A proline sits in a short helical stretch of the target, a bacterial DUF5615 domain-containing protein, offering a small nonpolar ring in a site otherwise rich in polar and acidic groups. The binder is a 66-residue, two-helix miniprotein. Every verdict on binding here rests on how the interface is assessed in a predicted structure, so structures and outcomes alike are computed rather than measured.

The target sequence is MKIVLDMNLSPAWIPFLKAGGHEVKHWSEIGVITATDIEIMEWARNNDYIVFTHDLDFSALLFATEAKAPSVLQLRTEDIRPKTVGKQVLAALQQAEENINQGALVTIDPSKNRIRLLPLKQNNR

The starting binder is NMTGAEKRRERTLHILRNQRKKLEVVYFHLEYKKMHGKATKADLALMKILDAQIDAVEAAIMEAMQ

Predicted structure:
Amino acid sequence: MKIVLDMNLSPAWIPFLKAGGHEVKHWSEIGVITATDIEIMEWARNNDYIVFTHDLDFSALLFATEAKAPSVLQLRTEDIRPKTVGKQVLAALQQAEENINQGALVTIDPSKNRIRLLPLKQNNR
Amino acid sequence: NMTGAEKRRERTLHILRNQRKKLEVVYFHLEYKKMHGKATKADLALMKILDAQIDAVEAAIMEAMQ
């Protein structure tokens, strides 16, 4: 899959996710490092990338805008390093591939992964 | 639902978390430069400063959560 990391995740994720068979960019190589979450999401939507983040603001934006894209992979774990959660992230990407291709929020929690189809609706909170 | 003290705590946490996000933006950008062999000596020195600042903000977040 085509994955863009926001500025709040380590670029150490790049070699890890590339080894998992993904096309990966860090926002540092795309735009200004002070770009807003909205700007990052718009770029991802227009270029068919999914957003990888640990920032809750991306899911809040998906919810508030009822957007159908981009898909977002959201870490909600205490430790966000590839060596700690990387296998769970790769498994989530593999399990959710069809849903991500149609538009999904994939949340990585310590005990399980969750998949929510886009658009996110207020009554489905 | 929230007391005045809880509202002030949540405002403090919001400020601190935004400060952390801003520090992380610069730190991870410099880490990206380092991974690509483009970090200067000044960049590496700044990374050490930012690492200490991130640690301090995280400690303040933990204190505010009490």

That proline is target P11. At the start, the binder's first helix surrounds it with F28, E31, Y32 and M35. Further back along that helix, V25 and H29 lie against target I33, E24 hydrogen-bonds to target N8, and K21 pairs with target D55 and D57.

The first variant is H29->T, replacing a binder histidine that hydrogen-bonds to target S28 and rests against I33. It is predicted to impair binding and is set aside. No reliable docking emerges. Threonine is probably too short to do both jobs of the imidazole ring.

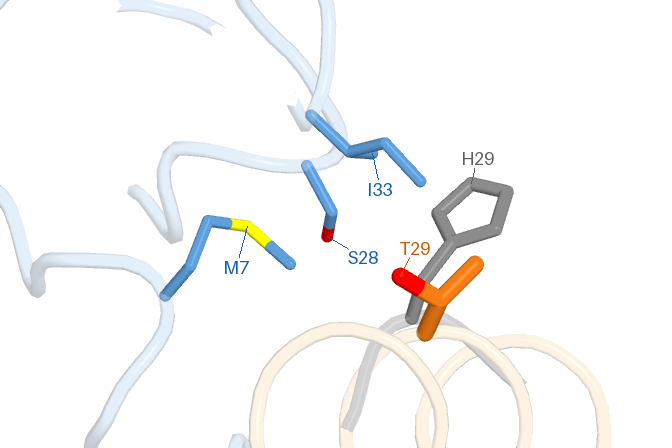
H29->T beside target M7, S28 and I33, with the old side chain gray, the new one orange and target residues blue. Here and below, any dashes link polar atoms that lie close in one sampled model; the description keeps to bonds found in a majority of the models.

Next come H14->R, I49->K and M65->L together, the first on helix 1 and the others on helix 2, none in lasting contact with the target. The variant comes out ahead in the prediction and becomes the best design so far. The new side chains make no lasting contacts either, so the interface does not explain the gain. Added positive charge or better helix formation might contribute, but no single mutation can be credited.

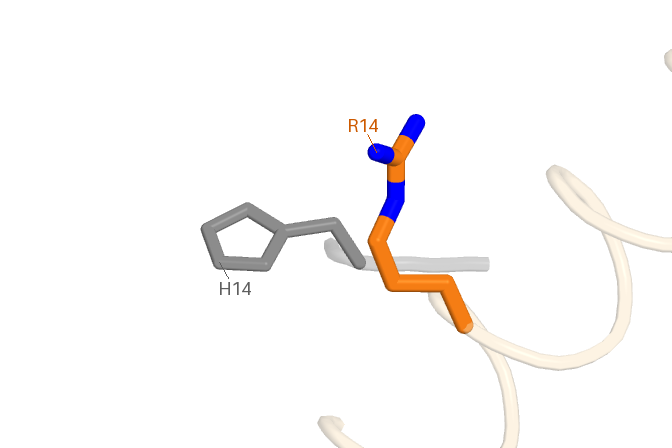
H14->R, with no target residue near enough to draw.

G4->K changes a glycine near the binder's N terminus, clear of the target. Predicted binding is essentially unchanged, and G4 stays. The lysine also finds no partner, so a positive charge this far out seems to add little.

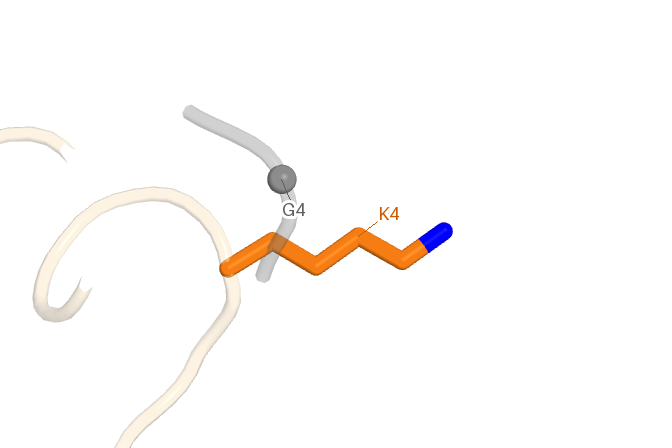
G4->K, with no target residue within drawing range.

R20->Y replaces a helix 1 arginine that only grazes target H54. This is expected to reduce affinity, so R20 is retained. The tyrosine holds no steady contact. With target E78 nearby, a long, charged arginine may suit this edge better than a neutral ring.

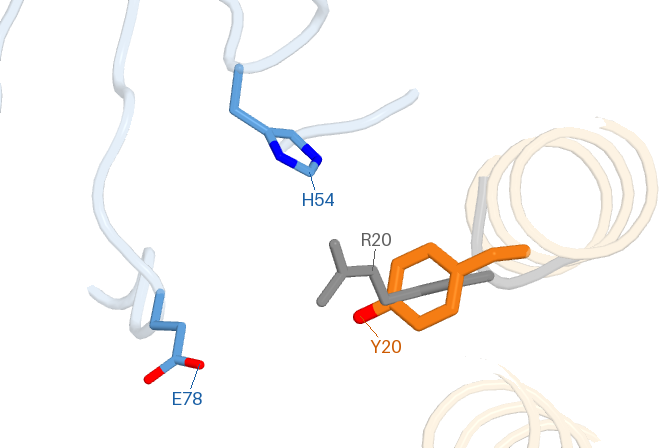
R20->Y near target H54 and E78.

Binder E31 hydrogen-bonds to target S10 and leans on P11, and the next variant is E31->L. It comes out behind in the prediction and is dropped. Leucine still meets the proline but cannot bond to the serine hydroxyl, which suggests that nonpolar contact alone does not replace the glutamate's polar tip.

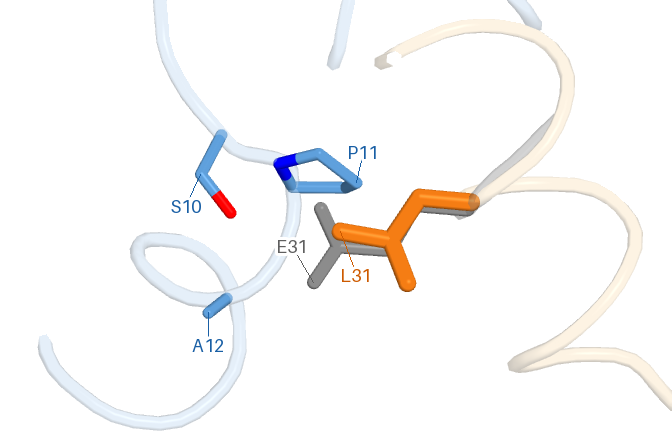
E31->L with target S10, P11 and A12.

R17->Q, Y32->D and I61->V arrive together. Binder R17 and I61 have no regular partners, whereas Y32 lies across target P11, I14, H26, S28 and E29 and hydrogen-bonds to E29. The combination is predicted to impair binding severely and is discarded. The complex has no dependable arrangement. Y32->D is the natural suspect, since it removes a broad ring and puts an acid near E29, though this variant does not isolate it.

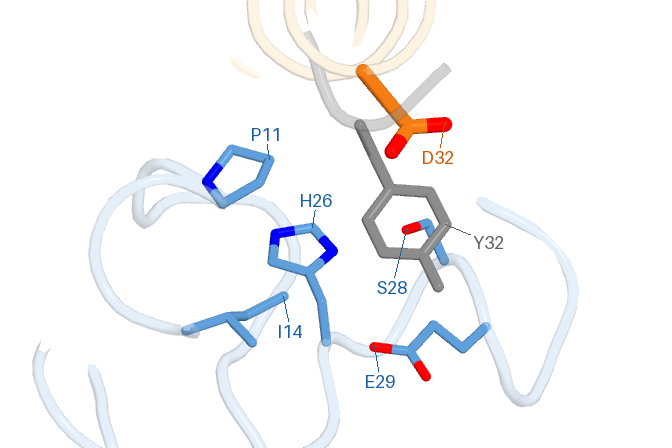
Y32->D among target P11, I14, H26, S28 and E29.

Another variant combines R20->F, E24->Q and F28->L. The arginine brushes target H54, the glutamate bonds to N8, and the phenylalanine covers the stretch from N8 through L9 and S10 to P11. In the prediction it falls far behind, and none of the three is kept. Its placement on the target is uncertain. Losing the flat ring at 28 could matter, as could losing the charge at 20, but their effects cannot be separated.

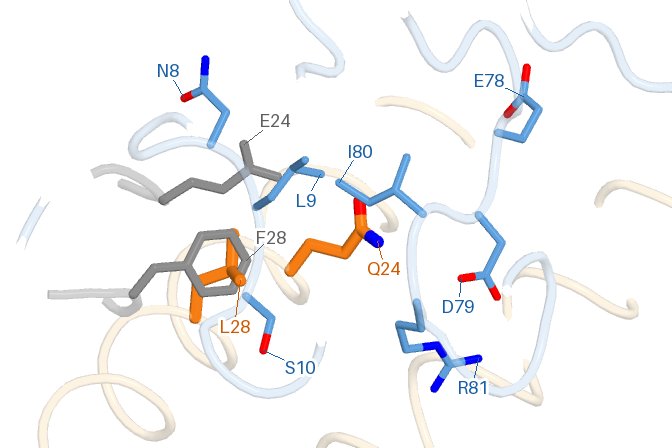
F28->L and E24->Q, with target N8, L9, S10 and the E78 to R81 stretch.

H29->N returns to the histidine that bridges target S28 and I33. The mutation is expected to reduce affinity sharply, and H29 stays. Again the binder has no trustworthy position. Asparagine can mimic some of histidine's hydrogen bonding, so this result and the threonine together suggest that the ring's reach and flat surface matter as well as its polarity.

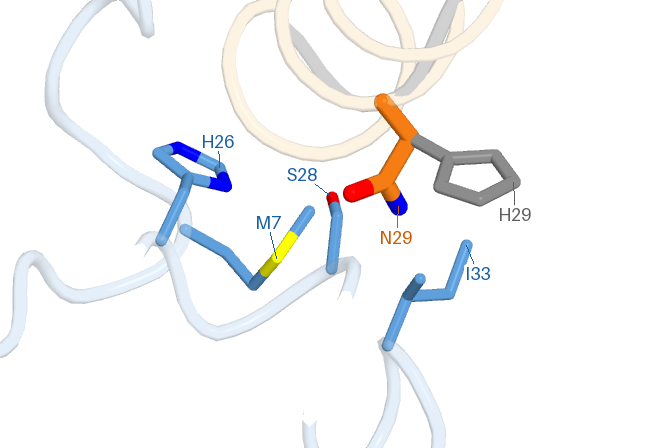
H29->N laid onto the earlier design's pose, beside target M7, H26, S28 and I33.

R20->K, V25->L and F28->Y are all conservative. R20 skims target H54, V25 sits against M7 and I33, and F28 covers N8 to P11. Together they are predicted to impair binding, and they are not carried forward. L25 and Y28 keep the same partners, K20 has no steady one, and binder E24 loses its bond to N8. The larger side chains may nudge the helix out of its close fit, though the cause cannot be pinned on any one mutation.

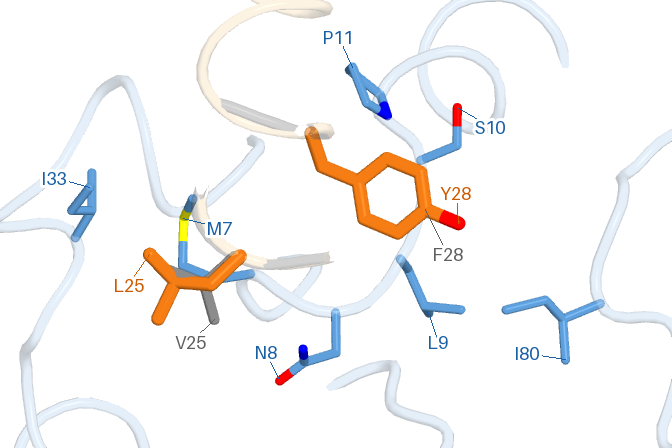
F28->Y and V25->L against target M7, N8 to P11, I33 and I80.

Y32->E changes only the tyrosine that spans target P11, I14, H26, S28 and E29. A large loss of affinity is expected, so the tyrosine remains. No credible binding mode is found. As with aspartate, the likely trouble is that an acid cannot cover the nonpolar surface of P11 and I14, and would repel E29 where the tyrosine forms a hydrogen bond.

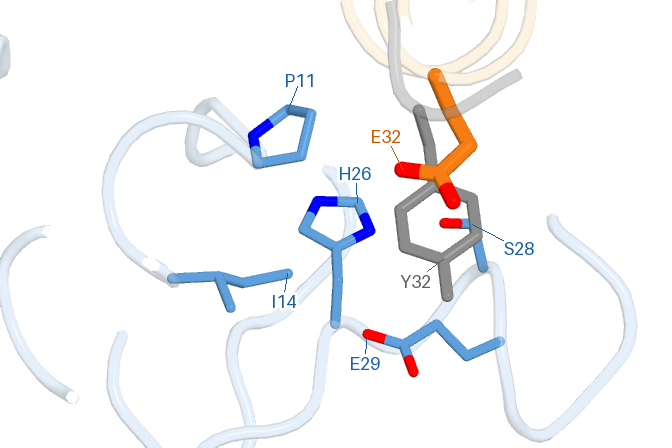
Y32->E facing target P11, I14, H26, S28 and E29.

R17->Y, K21->T and F28->Y are then tried as a set. R17 has no stable partner, K21 makes salt bridges to target D55 and D57 and a backbone hydrogen bond with N8, and F28 lies along N8 to P11. The set comes out far behind in the prediction and is abandoned, with the docking left unresolved. Y28 was compatible with a docked complex earlier, so suspicion leans toward T21, which lacks the length and charge to pair with the aspartates. That remains an inference.

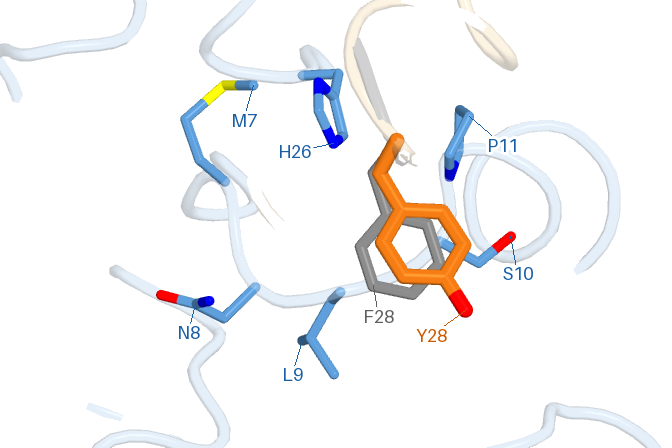
F28->Y laid onto the earlier design's pose, near target M7, N8 to P11 and H26.

E24->R reverses the charge of the binder residue that hydrogen-bonds to target N8. This is expected to enhance affinity, and R24 joins the best design so far. The arginine bonds to target H54 instead, while K21 gives up its backbone bond with N8. Arginine's reach probably helps, and a positive charge should be more comfortable than a negative one in a region containing target D55, D57 and E78.

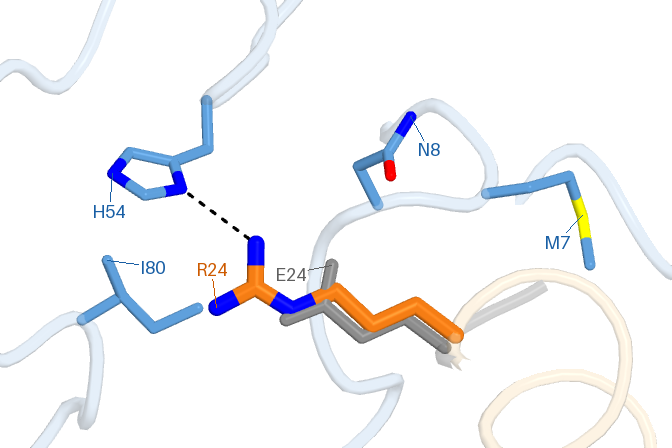
E24->R with target M7, N8, H54 and I80.

R24->T then replaces that arginine, which is bonded to target H54. The variant is predicted to impair binding greatly, and R24 is kept. Threonine makes only glancing contact with M7 and N8. It seems too short to cross the gap to H54, and it gives up the charge as well.

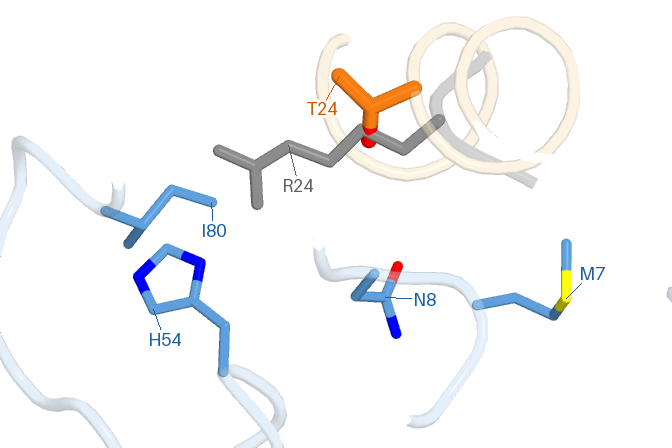
R24->T near target M7, N8, H54 and I80.

F28->I is a single change to the ring lying over target N8, L9, S10 and P11. It is expected to reduce affinity substantially and is not adopted. The prediction cannot place the binder with confidence. Hydrophobicity is apparently not enough here, as a compact, branched side chain would cover this stretch less fully than a flat ring.

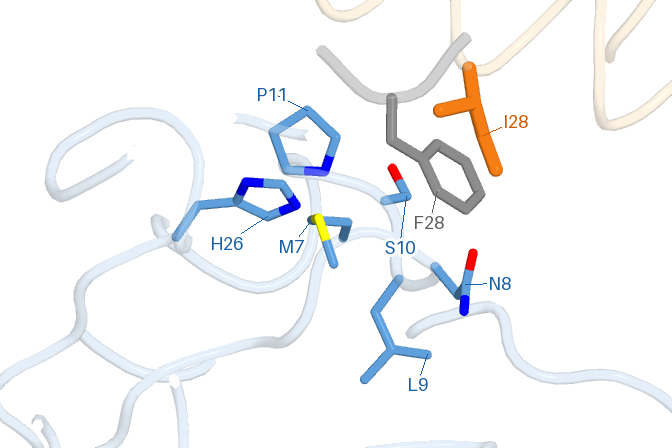
F28->I over target M7, N8 to P11 and H26.

The next variant combines F28->I with E31->G and M35->I. All three original residues touch target P11, with F28 also covering N8 to S10 and E31 bonding to S10. The prediction puts it far behind, and the best design so far stands. The binder docks in a shifted position, where I28 meets only L9 and S10, G31 scarcely reaches P11, and I35 still rests on it. Binder R20 and R24 now bond to the backbone of target E78, and binder D51 pairs with target R81, but the K21 salt bridges and the bond from R24 to H54 are gone. Smaller side chains around the proline probably let the helix slide, and the new polar contacts do not appear to compensate.

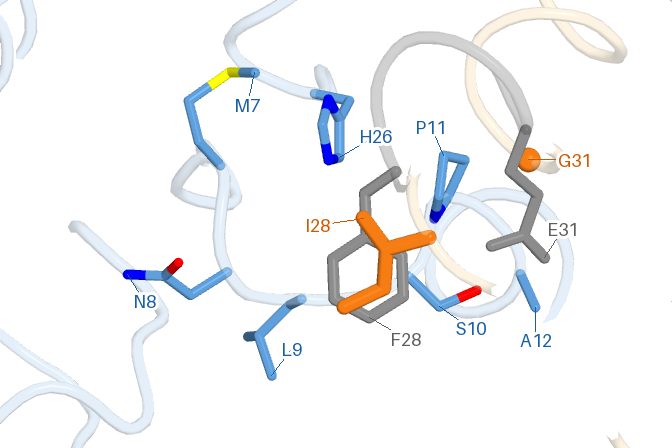
F28->I and E31->G beside target M7, N8 to A12 and H26.

D51->K reverses a charge on helix 2, at a position with no persistent target contact in the best design so far. It is predicted to improve binding and is carried forward. K51 has no persistent contact either, but binder R24 gains a hydrogen bond to target N8. The effect looks indirect, perhaps a more favorable overall charge facing an acidic site or a small adjustment of the helices.

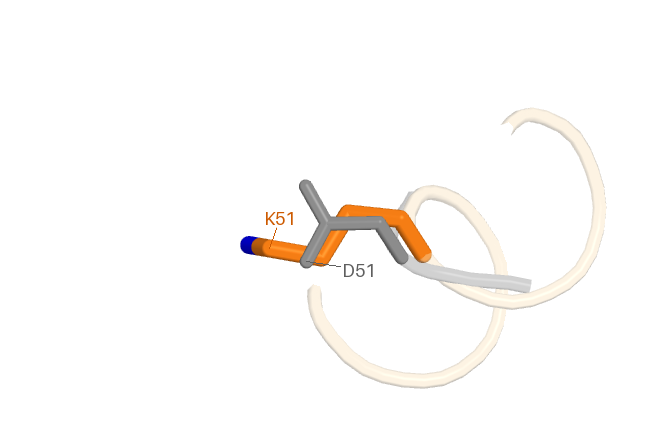
D51->K, with no target residue close enough to show.

R24->E, H29->N and E31->D are made together. R24 bonds to target N8 and H54 and lies against N8, H29 bonds to S28 and touches I33, and E31 bonds to S10 and touches P11. The variant is expected to reduce affinity markedly and is set aside. E24 keeps the arginine's contacts, and K21 regains its backbone bond with N8. However, N29 and D31 keep only their packing and lose the bonds to the serines, and binder R20 loses a salt bridge it had by now formed with target E78. Shorter side chains and the charge reversal are both plausible contributors.

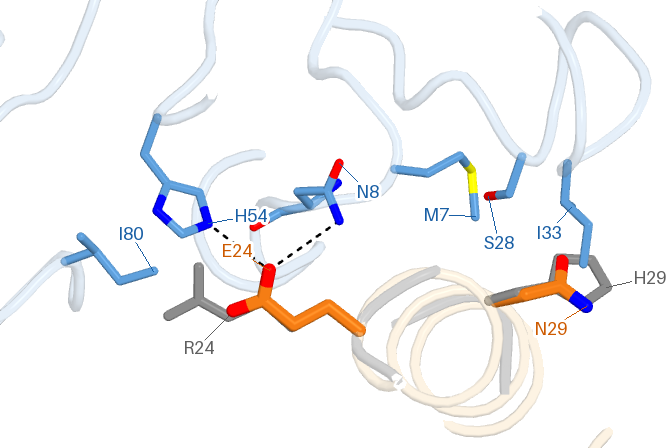
R24->E and H29->N with target M7, N8, S28, I33, H54 and I80.

R24->I acts alone on the arginine bonded to target N8 and H54. It comes out far behind in the prediction, so the arginine stays. Isoleucine still touches N8, and K21 now does too, but both hydrogen bonds from position 24 disappear. Taken with the threonine, this suggests that the position needs length and a polar tip.

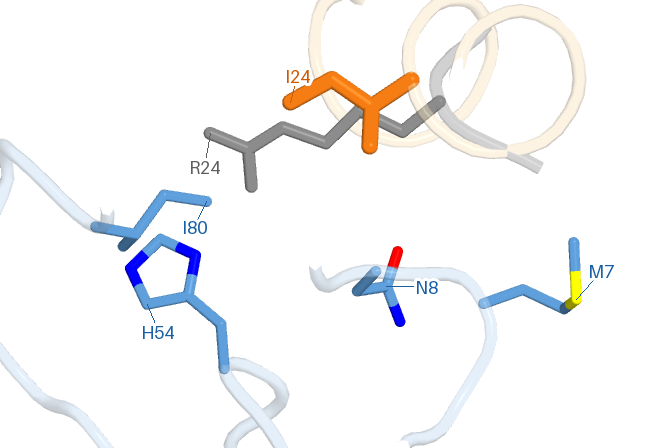
R24->I beside target M7, N8, H54 and I80.

The best design overall carries H14->R, I49->K, M65->L, E24->R and D51->K. It comes out far ahead of the start in the prediction, with a confidently modelled interface.

Its sequence is NMTGAEKRRERTLRILRNQRKKLRVVYFHLEYKKMHGKATKADLALMKKLKAQIDAVEAAIMEALQ

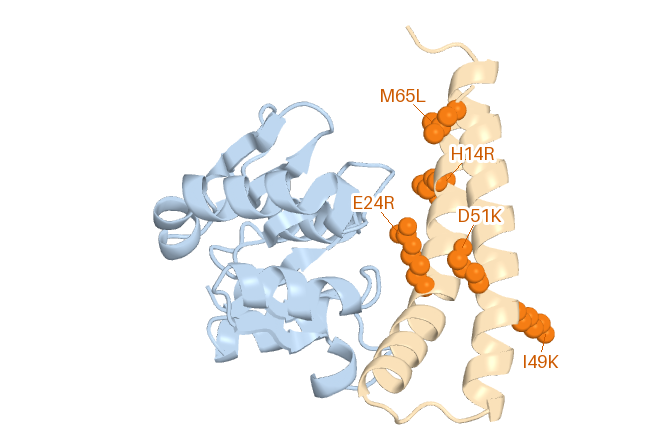
The whole final complex, with the target pale blue, the binder pale orange and the side chains that differ from the start as orange spheres.

The predictions favor a helix that lays aromatic rings around target P11. Binder F28 covers N8 to P11, and Y32 spans from P11 and I14 to H26, S28 and E29. H29 and E31 flank them with hydrogen bonds to target S28 and S10. V25 against M7 and I33, and M35 against P11, complete the nonpolar contact, although neither was changed alone.

Toward the acidic end of the site, the predictions favor long, positively charged side chains. In the final model, binder K21 pairs with target D37, D55 and D57, R17 and R20 pair with E78, and R24 bonds to N8 and H54. Helix 2 contributes little direct contact beyond L65 against E78, yet lysine at 51 is preferred to aspartate.

What the predictions argue against is an acid at 32, a branched aliphatic residue at 28, a smaller polar residue at 29, a nonpolar one at 31, an aromatic one at 20, and a short or nonpolar one at 24.